# Edits to a minibinder against bacterial peptide deformylase

The target was bacterial peptide deformylase.

Target sequence: MKYAVTTFGNPVLRKKAVEIKAVTQDIKDLAASMLETMYAEQGLGLAAEQVGRTEAICVVDVPPDCQGAEFVELNAPVKMPLVLLNPVVSDPEGSLRRKEGCLSFPDLYAEVTRPRSCTVAYMGLDGRHYEARVHGMLARAVQHEVDHLNGVLLVDKMSPTQKALSAGKLRRIKKETLEDSNQARA

Starting binder: MPLPRLFTDAEVREMAASMSREELEAVADYLSYLIERAGDPEDRLELLRARNRIQFAIQKHVRF

Here is the predicted structure of the unmutated complex.
């Protein structure tokens, strides 16, 4: 089932995600619906709060040709798609400044500096623990989705200048979010 | 029986190198037609993934 993506201004996006204690059928169904939603929206990642859920789960699928030539072999052991339950990022290394968008901020892109590489520890849908070292665009995607699970949004990563230049778009997105919420209640 | 991957990443790269934007758009449109008619959820998910790969080859916008 495809979800409607929540947009900036929806309070769910600011909640801290709740730890998943067991991989139930509901969690497996949520993961499948999140993957469907991500692909249908042409995203490379999606967090549960972007579908109105607060479980600590995100999904990532970054094609090799998006990963950068110097990182594709380093990322090769990490198979796509990723379904990350209770993800924790650690051991940041390096720095990259790249343009980044978010499905919860329609038509908005910003330059964001993030660690080039990091380690993500997570539980899989099989209930097992995994660790992966991720690089480049894959690392960026993972860090972006983990930020969502902590209530940290793209707007929080924008410089004051970028926010000033995007103020009209940000206000428009919030207005549409409110209008969509009022229609759903009607 | 699992549905085989419609396009590997290597195949998508080759299509992007050899096909025009209009040809890639036609493939994506046909995948959209198939998605609308897919009855099995696993088939539908693979079709969506395949279309996502073709769409990314057309537009390299990074969205999470």
């Amino acid at each position: 089932m495809k979800y409607a993506v929540t947009t900036f201004g929806n309070p769910v996006l600011r909640k801290k995600a709740v730890e998943i204690k067991a991989v139930t059928q509901d969690i497996k169904d949520l993961a499948a619906s999140m993957l469907e939603t991500m692909y249908a929206e042409q995203g490379l990642g999606l967090a549960a709060e972007q579908v109105g859920r607060t479980e600590a789960i995100c999904v990532v699928d970054v094609p090799p040709d998006c990963q950068g030539a110097e990182f594709v072999e380093l990322n090769a052991p990490v198979k796509m798609p990723l379904v990350l339950l209770n993800p924790v990022v650690s051991d940041p290394e390096g720095s990259l400044r790249r343009k980044e968008g978010c499905l919860s901020f329609p038509d908005l892109y910003a330059e964001v500096t993030r660690p080039r590489s990091c380690t993500v520890a997570y539980m899989g849908l099989d209930g097992r623990h995994y660790e992966a070292r991720v690089h480049g665009m894959l690392a960026r995607a993972v860090q972006h989705e983990v930020d969502h699970l902590n209530g940290v949004l793209l707007v929080d990563k924008m410089s004051p200048t970028q926010k000033a230049l995007s103020a009209g778009k940000l206000r428009r997105i919030k207005k549409e979010t409110l209008e969509d919420s009022n229609q759903a209640r009607a | 029986m699992p549905l085989p991957r419609l396009f590997t990443d290597a195949e998508v790269r080759e299509m992007a190198a050899s096909m025009s934007r209009e040809e890639l758009e036609a493939v994506a449109d046909y995948l959209s037609y198939l998605i609308e008619r897919a009855g099995d959820p696993e088939d539908r998910l693979e079709l969506l993934r395949a279309r996502n790969r073709i769409q990314f080859a057309i537009q390299k916008h990074v969205r999470f």

All structures and effects on binding reported here came from computation, not experiment.

## L45D and H61Y

Binder L45, in helix 3, rested against target L35, E36 and Y39, while H61, in the C-terminal tail, grazed target Y109. Predicted affinity following L45D and H61Y turned out far lower, and the starting design remained the incumbent. The mutant could not be reliably placed on the target. A carboxylate beside target L35 and the acidic E36 was a plausible cause.

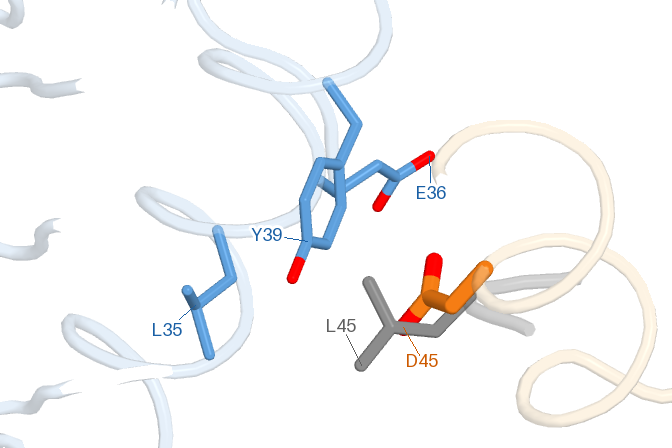
L45D near target L35, E36 and Y39, with the old side chain gray, the new one orange and target residues blue. Only one of the repeated predictions is pictured each time, with dashes for its possible hydrogen bonds; some don't hold up in repeat predictions, and the text doesn't count them.

## R13Q and H61K

Binder R13, in helix 1, had no lasting contact, and H61 only brushed target Y109. The prediction flagged R13Q and H61K as an affinity gain, and both were carried forward. Q13 remained free and K61 still only brushed Y109. Elsewhere, binder N52 gained a hydrogen bond to the target's G43 backbone, and F56 reached target D65. The edited residues' own contacts did not explain the gain.

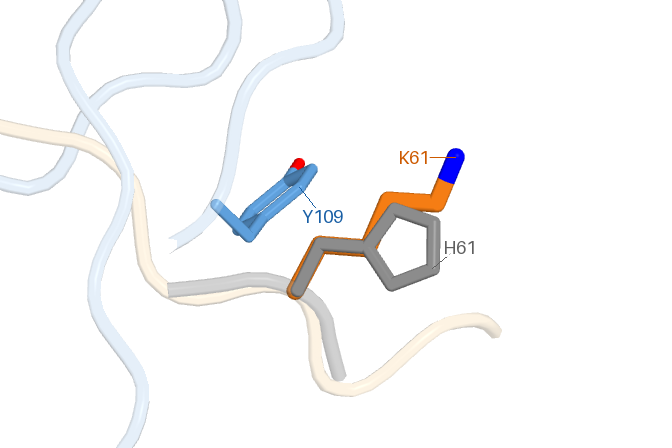
H61K beside target Y109.

## L45E and R51K

In helix 3, binder L45 covered target L35, E36 and Y39, and R51 skimmed target A40. After L45E and R51K, the binder was predicted to hold on far more loosely than the incumbent, and both edits were dropped. No dependable binding mode emerged. With R51K conservative, the acid at position 45 was again the likelier cause.

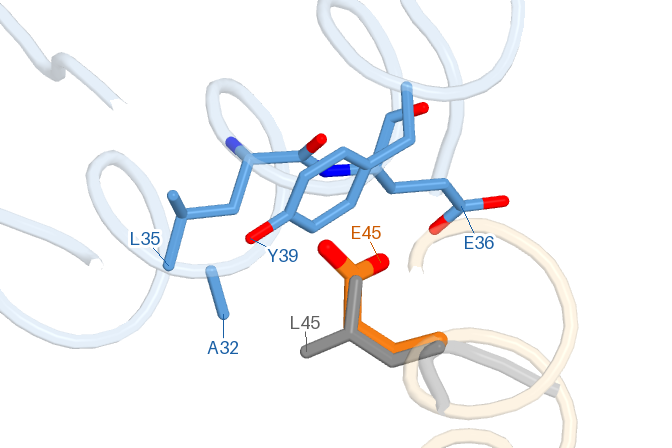
L45E laid onto the earlier pose, near target A32, L35, E36 and Y39.

## E46A, N52S, R53H and F56I

All four edits fell in helix 3. Binder E46 had no stable partner, N52 touched target Y39 and hydrogen-bonded to the G43 backbone, and R53 met target P63 and formed a salt bridge with D61. Binder F56 lay against target L44, P63, D65 and C66. Predicted binding, given these edits, rose, and the mutant became the incumbent.

Binder A46 stayed free, S52 hydrogen-bonded to the target's Y39 backbone, H53 kept target P63 and hydrogen-bonded to D61, and I56 contacted target Q42. Binder Q55 gained a hydrogen bond to target Q42, V62 reached target L44, and Q13 replaced D9 against target P64, while binder R5 lost a bond to the target's M80 backbone. Smaller side chains may have seated the helix better, but no single edit could be credited.

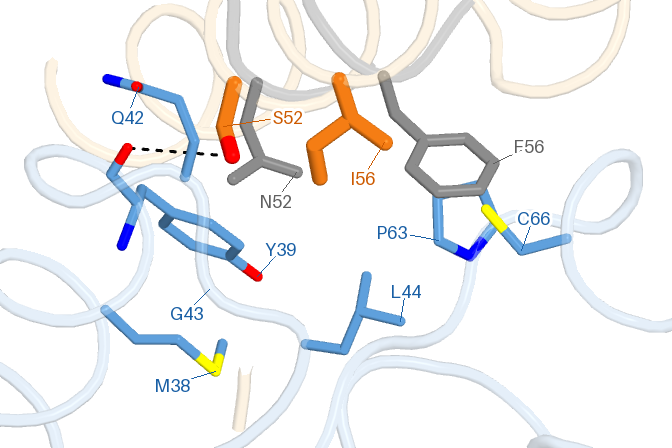
F56I and N52S near target Y39, Q42, G43, L44, P63 and C66.

## R49V and A57L

In helix 3, binder R49 lay against target Y39 and formed a salt bridge with D61, while A57 grazed target D65. Computed affinity following R49V and A57L turned out far lower, so neither was kept. Binder V49 retained Y39 but lost the salt bridge, and L57 pressed against D65. Binder L45 lost target L35, L48 traded target Y39 for A40, and Q13 left target P64. The missing charge pair, or extra bulk at 57, may have unsettled the helix.

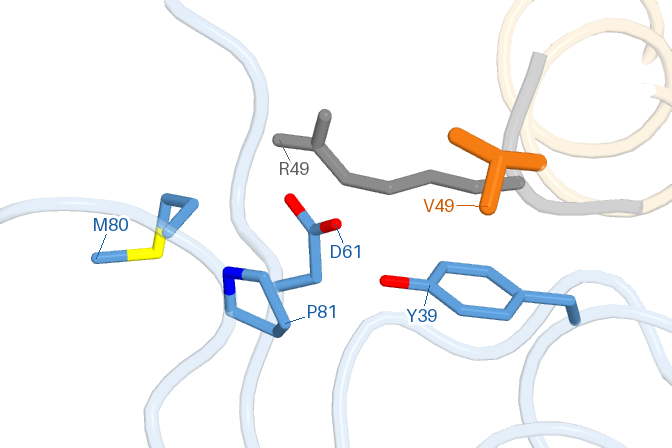
R49V near target Y39, D61, M80 and P81.

## R49H, Q55A, K61E and F64H

Binder R49 paired with target D61, Q55 hydrogen-bonded to target Q42, and K61 rested on target Y109. The binder's terminal F64 filled a pocket lined by target L44, E100, M137, R140, A141 and H144, with backbone hydrogen bonds to G101 and L103. The four edits were flagged as a large predicted affinity loss and discarded. The modelled pose was unreliable. Losing the salt bridge or making the pocket residue polar could each have contributed.

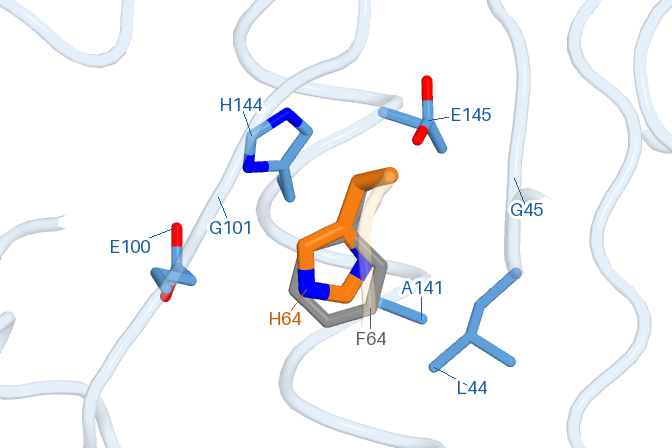
F64H among target L44, E100, G101, A141, H144 and E145.

## S52N and Q55R

In helix 3, binder S52 hydrogen-bonded to the target's Y39 backbone, and Q55 to target Q42. After S52N and Q55R, the binder was expected to hold on more loosely than the incumbent, which was retained. Binder N52 bonded to the target's G43 backbone instead and touched Y39 and Q42. Binder R55 met Q42 without a hydrogen bond, and I56 lost that contact. The larger side chains may have crowded this patch.

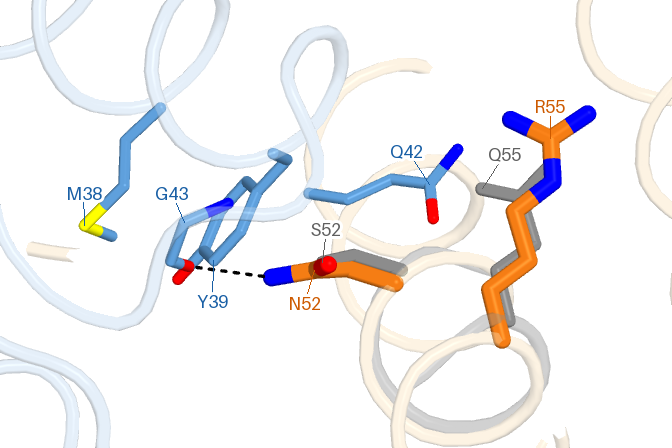
S52N and Q55R near target Y39, Q42 and G43.

## L48K and Q59T

In helix 3, binder L48 sat against target E36 and Y39, and Q59 hydrogen-bonded to target Q42. Modelled binding, given L48K and Q59T, dropped steeply, and the edits were rejected. The mutant found no convincing position. Lysine probably covered Y39 less well than leucine, and threonine may have been too short to reach Q42.

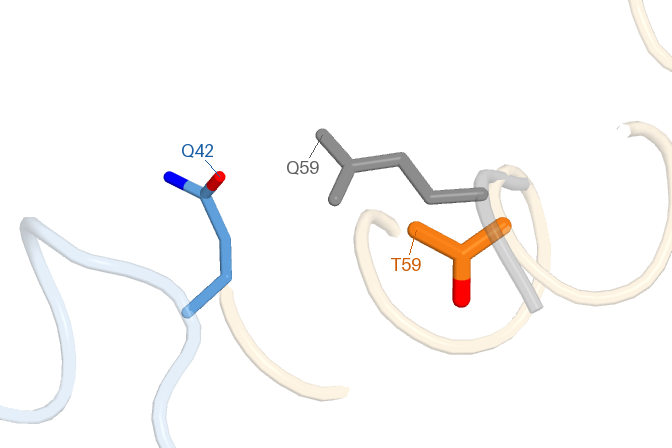
Q59T laid onto the earlier pose, beside target Q42.

## L48V and V62S

Binder L48 contacted target E36 and Y39, while V62, in the tail, touched target L44 and M137 and made a backbone hydrogen bond with G101. Predicted affinity following L48V and V62S turned out lower, leaving the incumbent in place. Binder V48 lost E36, S62 lost L44, and L45 lost target L35. Reduced nonpolar packing apparently outweighed a new hydrogen bond from binder R49 to target Y39.

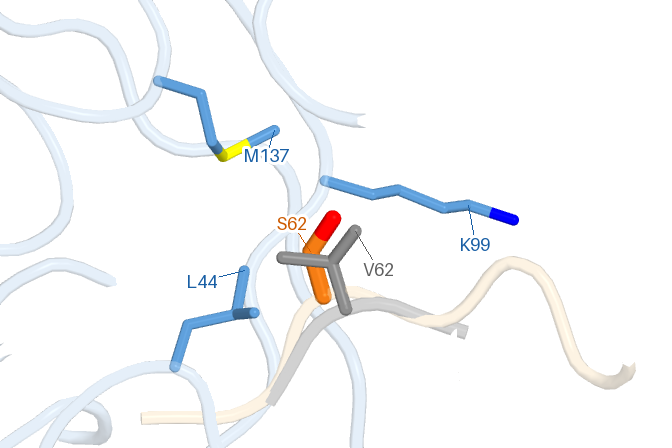
V62S near target L44, K99 and M137.

## L45D, R49F, I56L and F64W

Binder L45 and R49 both met target Y39, with R49 also pairing with target D61. Binder I56 touched target Q42, and F64 occupied the pocket. The calculation flagged these edits as a large affinity loss, and none was kept. No trustworthy complex was obtained. Because the mutant repeated the acid at 45 and removed the salt bridge, it revealed little about tryptophan's fit in the pocket.

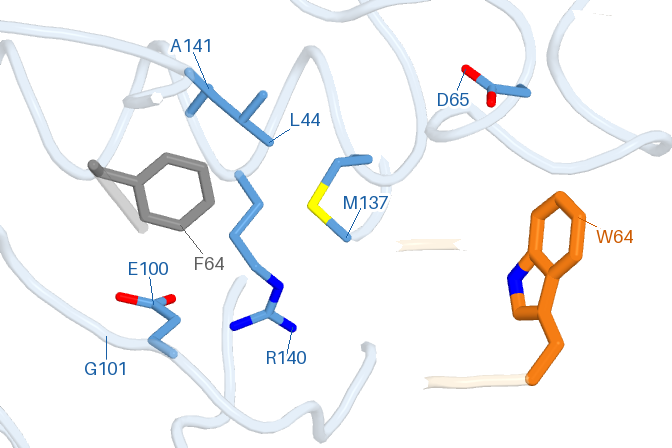
F64W laid onto the earlier pose, among target L44, E100, M137, R140 and A141.

## H53K and F64T

Binder H53 hydrogen-bonded to target D61 and touched P63, while F64 filled the pocket. After H53K and F64T, the binder was predicted to hold on much more loosely than the incumbent, and both were set aside. Its placement was uncertain. Arginine had earlier served at 53, so suspicion fell on threonine, which was probably too small and polar for the pocket.

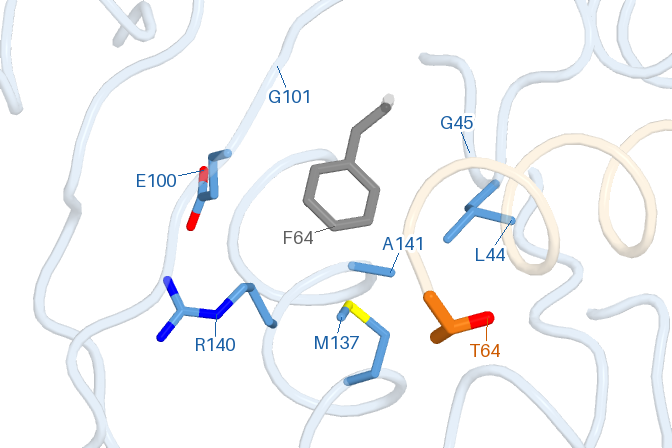
F64T laid onto the earlier pose, among target L44, E100, M137, R140 and A141.

## R49Y and R63K

Binder R49 met target Y39 and D61. In the tail, binder R63 hydrogen-bonded to the backbone of target E41 and L44 and lay against G101, L103 and Y109. Computed binding, given R49Y and R63K, fell sharply, and the incumbent stood. No pose was well supported. Tyrosine could not supply the salt bridge, and lysine may have been a poor substitute for arginine's broad, hydrogen-bonding guanidinium.

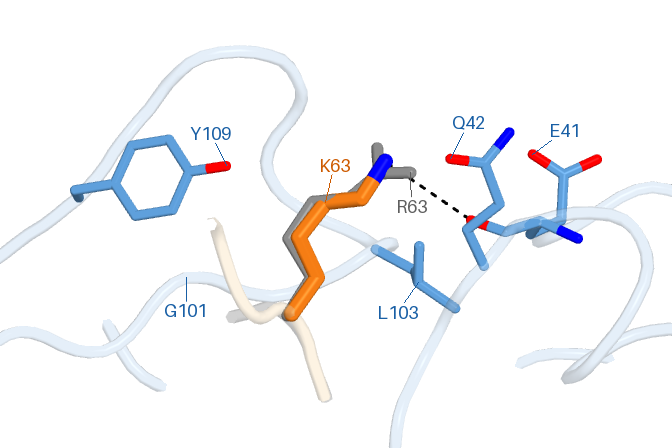
R63K near target E41, Q42, G101, L103 and Y109.

## V62I and F64M

Binder V62 touched target L44 and M137, beside F64 in the pocket. Predicted affinity following V62I and F64M was essentially unchanged, and the edits were not adopted. Binder I62 kept valine's contacts, and M64 kept the backbone hydrogen bonds and all of phenylalanine's partners except target M137. The pocket appeared to need nonpolar bulk rather than an aromatic ring specifically.

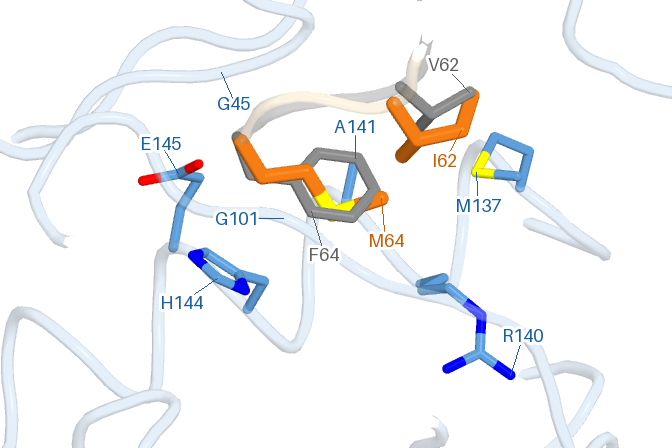
F64M and V62I near target G101, M137, R140, A141 and H144.

## F7P and A17R

Neither binder F7, in the N-terminal loop, nor A17, in helix 1, had a persistent target contact. F7P and A17R were flagged as a predicted affinity gain, and the mutant became the incumbent. Binder P7 remained out of contact, but R17 reached target D65 and formed a salt bridge. This added charge pair was the likeliest explanation, although an indirect effect of proline was not excluded.

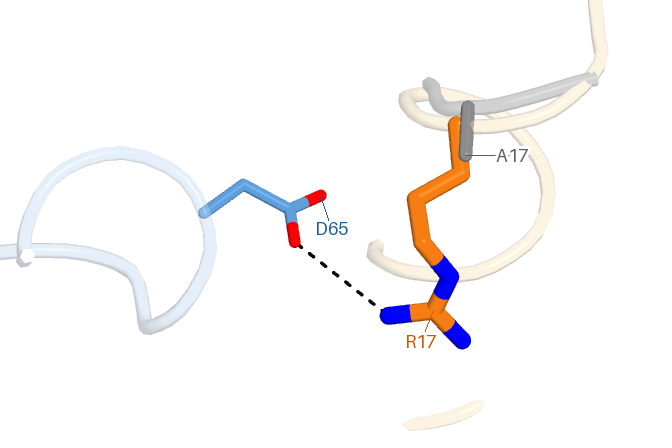
A17R beside target D65.

## E22A and Q55R

Binder E22, in helix 2, had no regular partner, while Q55 hydrogen-bonded to target Q42. After E22A and Q55R, the binder was expected to hold on about as tightly as the incumbent, which was kept. Binder A22 stayed free and R55 still touched Q42, but positions 55 and 59 both lost their hydrogen bonds to it. Those bonds thus seemed dispensable, hinting that S52N had driven the earlier loss alongside Q55R.

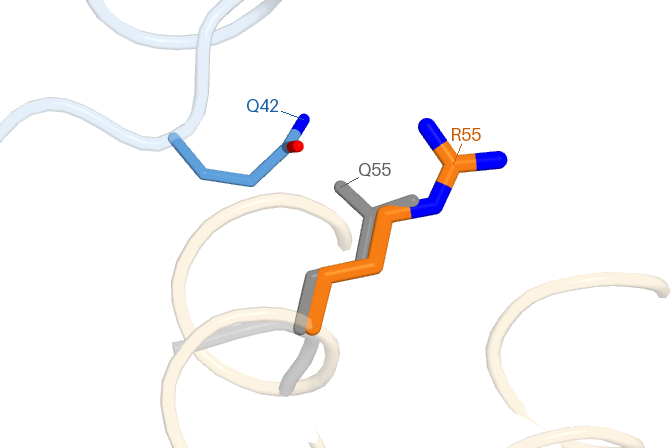
Q55R beside target Q42.

## K61F and F64T

In the tail, binder K61 rested on target Y109 and F64 filled the pocket. Predicted binding, given K61F and F64T, dropped heavily, and neither edit was retained. Neither new residue held a contact. Binder V62 lost target G101 and M137, and Q59 lost target Q42, while K60 gained a hydrogen bond to the target's D65 backbone. The tail had apparently disengaged, consistent with threonine failing to anchor it.

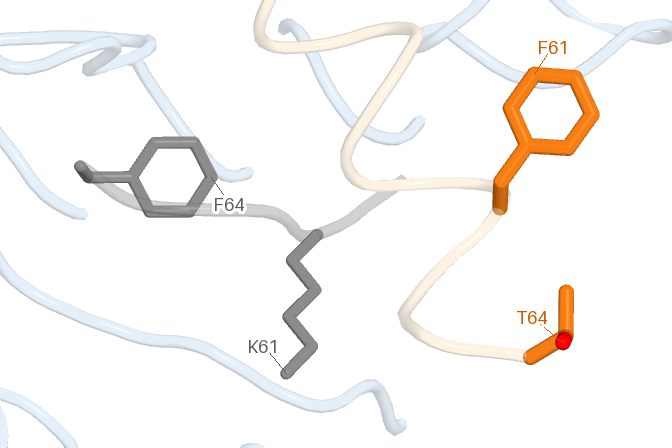
F64T and K61F with the old binder laid onto the new pose, and no target residue close enough to draw.

## The final design

The best design carried F7P, R13Q, A17R, E46A, N52S, R53H, F56I and H61K. Its interface was modelled with confidence, and its predicted binding was far better than that of the starting binder.

Final binder: MPLPRLPTDAEVQEMARSMSREELEAVADYLSYLIERAGDPEDRLALLRARSHIQIAIQKKVRF

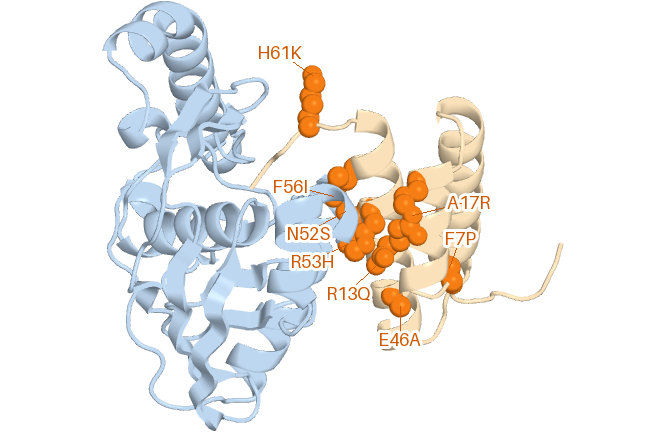
The final complex, with the target pale blue, the binder pale orange and side chains that differ from the start as orange spheres.

## What the target wants from a binder

The predictions favored a tail anchored by phenylalanine or methionine at binder position 64, with backbone hydrogen bonds to target G101 and L103. Beside it, they favored valine or isoleucine at 62, against target L44 and M137, and arginine at 63, against target L103 and Y109.

Along helix 3, they favored leucines at 45 and 48 over the target's L35, E36 and Y39 patch, arginine at 49 for target D61, and compact S52, H53 and I56. Position 55 was more permissive. In helix 1, arginine at 17 suited target D65.

The predictions argued against acids at 45, replacing R49, shortening or charging L48, and small or polar residues at 62 and 64. Every mutant combined edits, so these preferences remained inferences.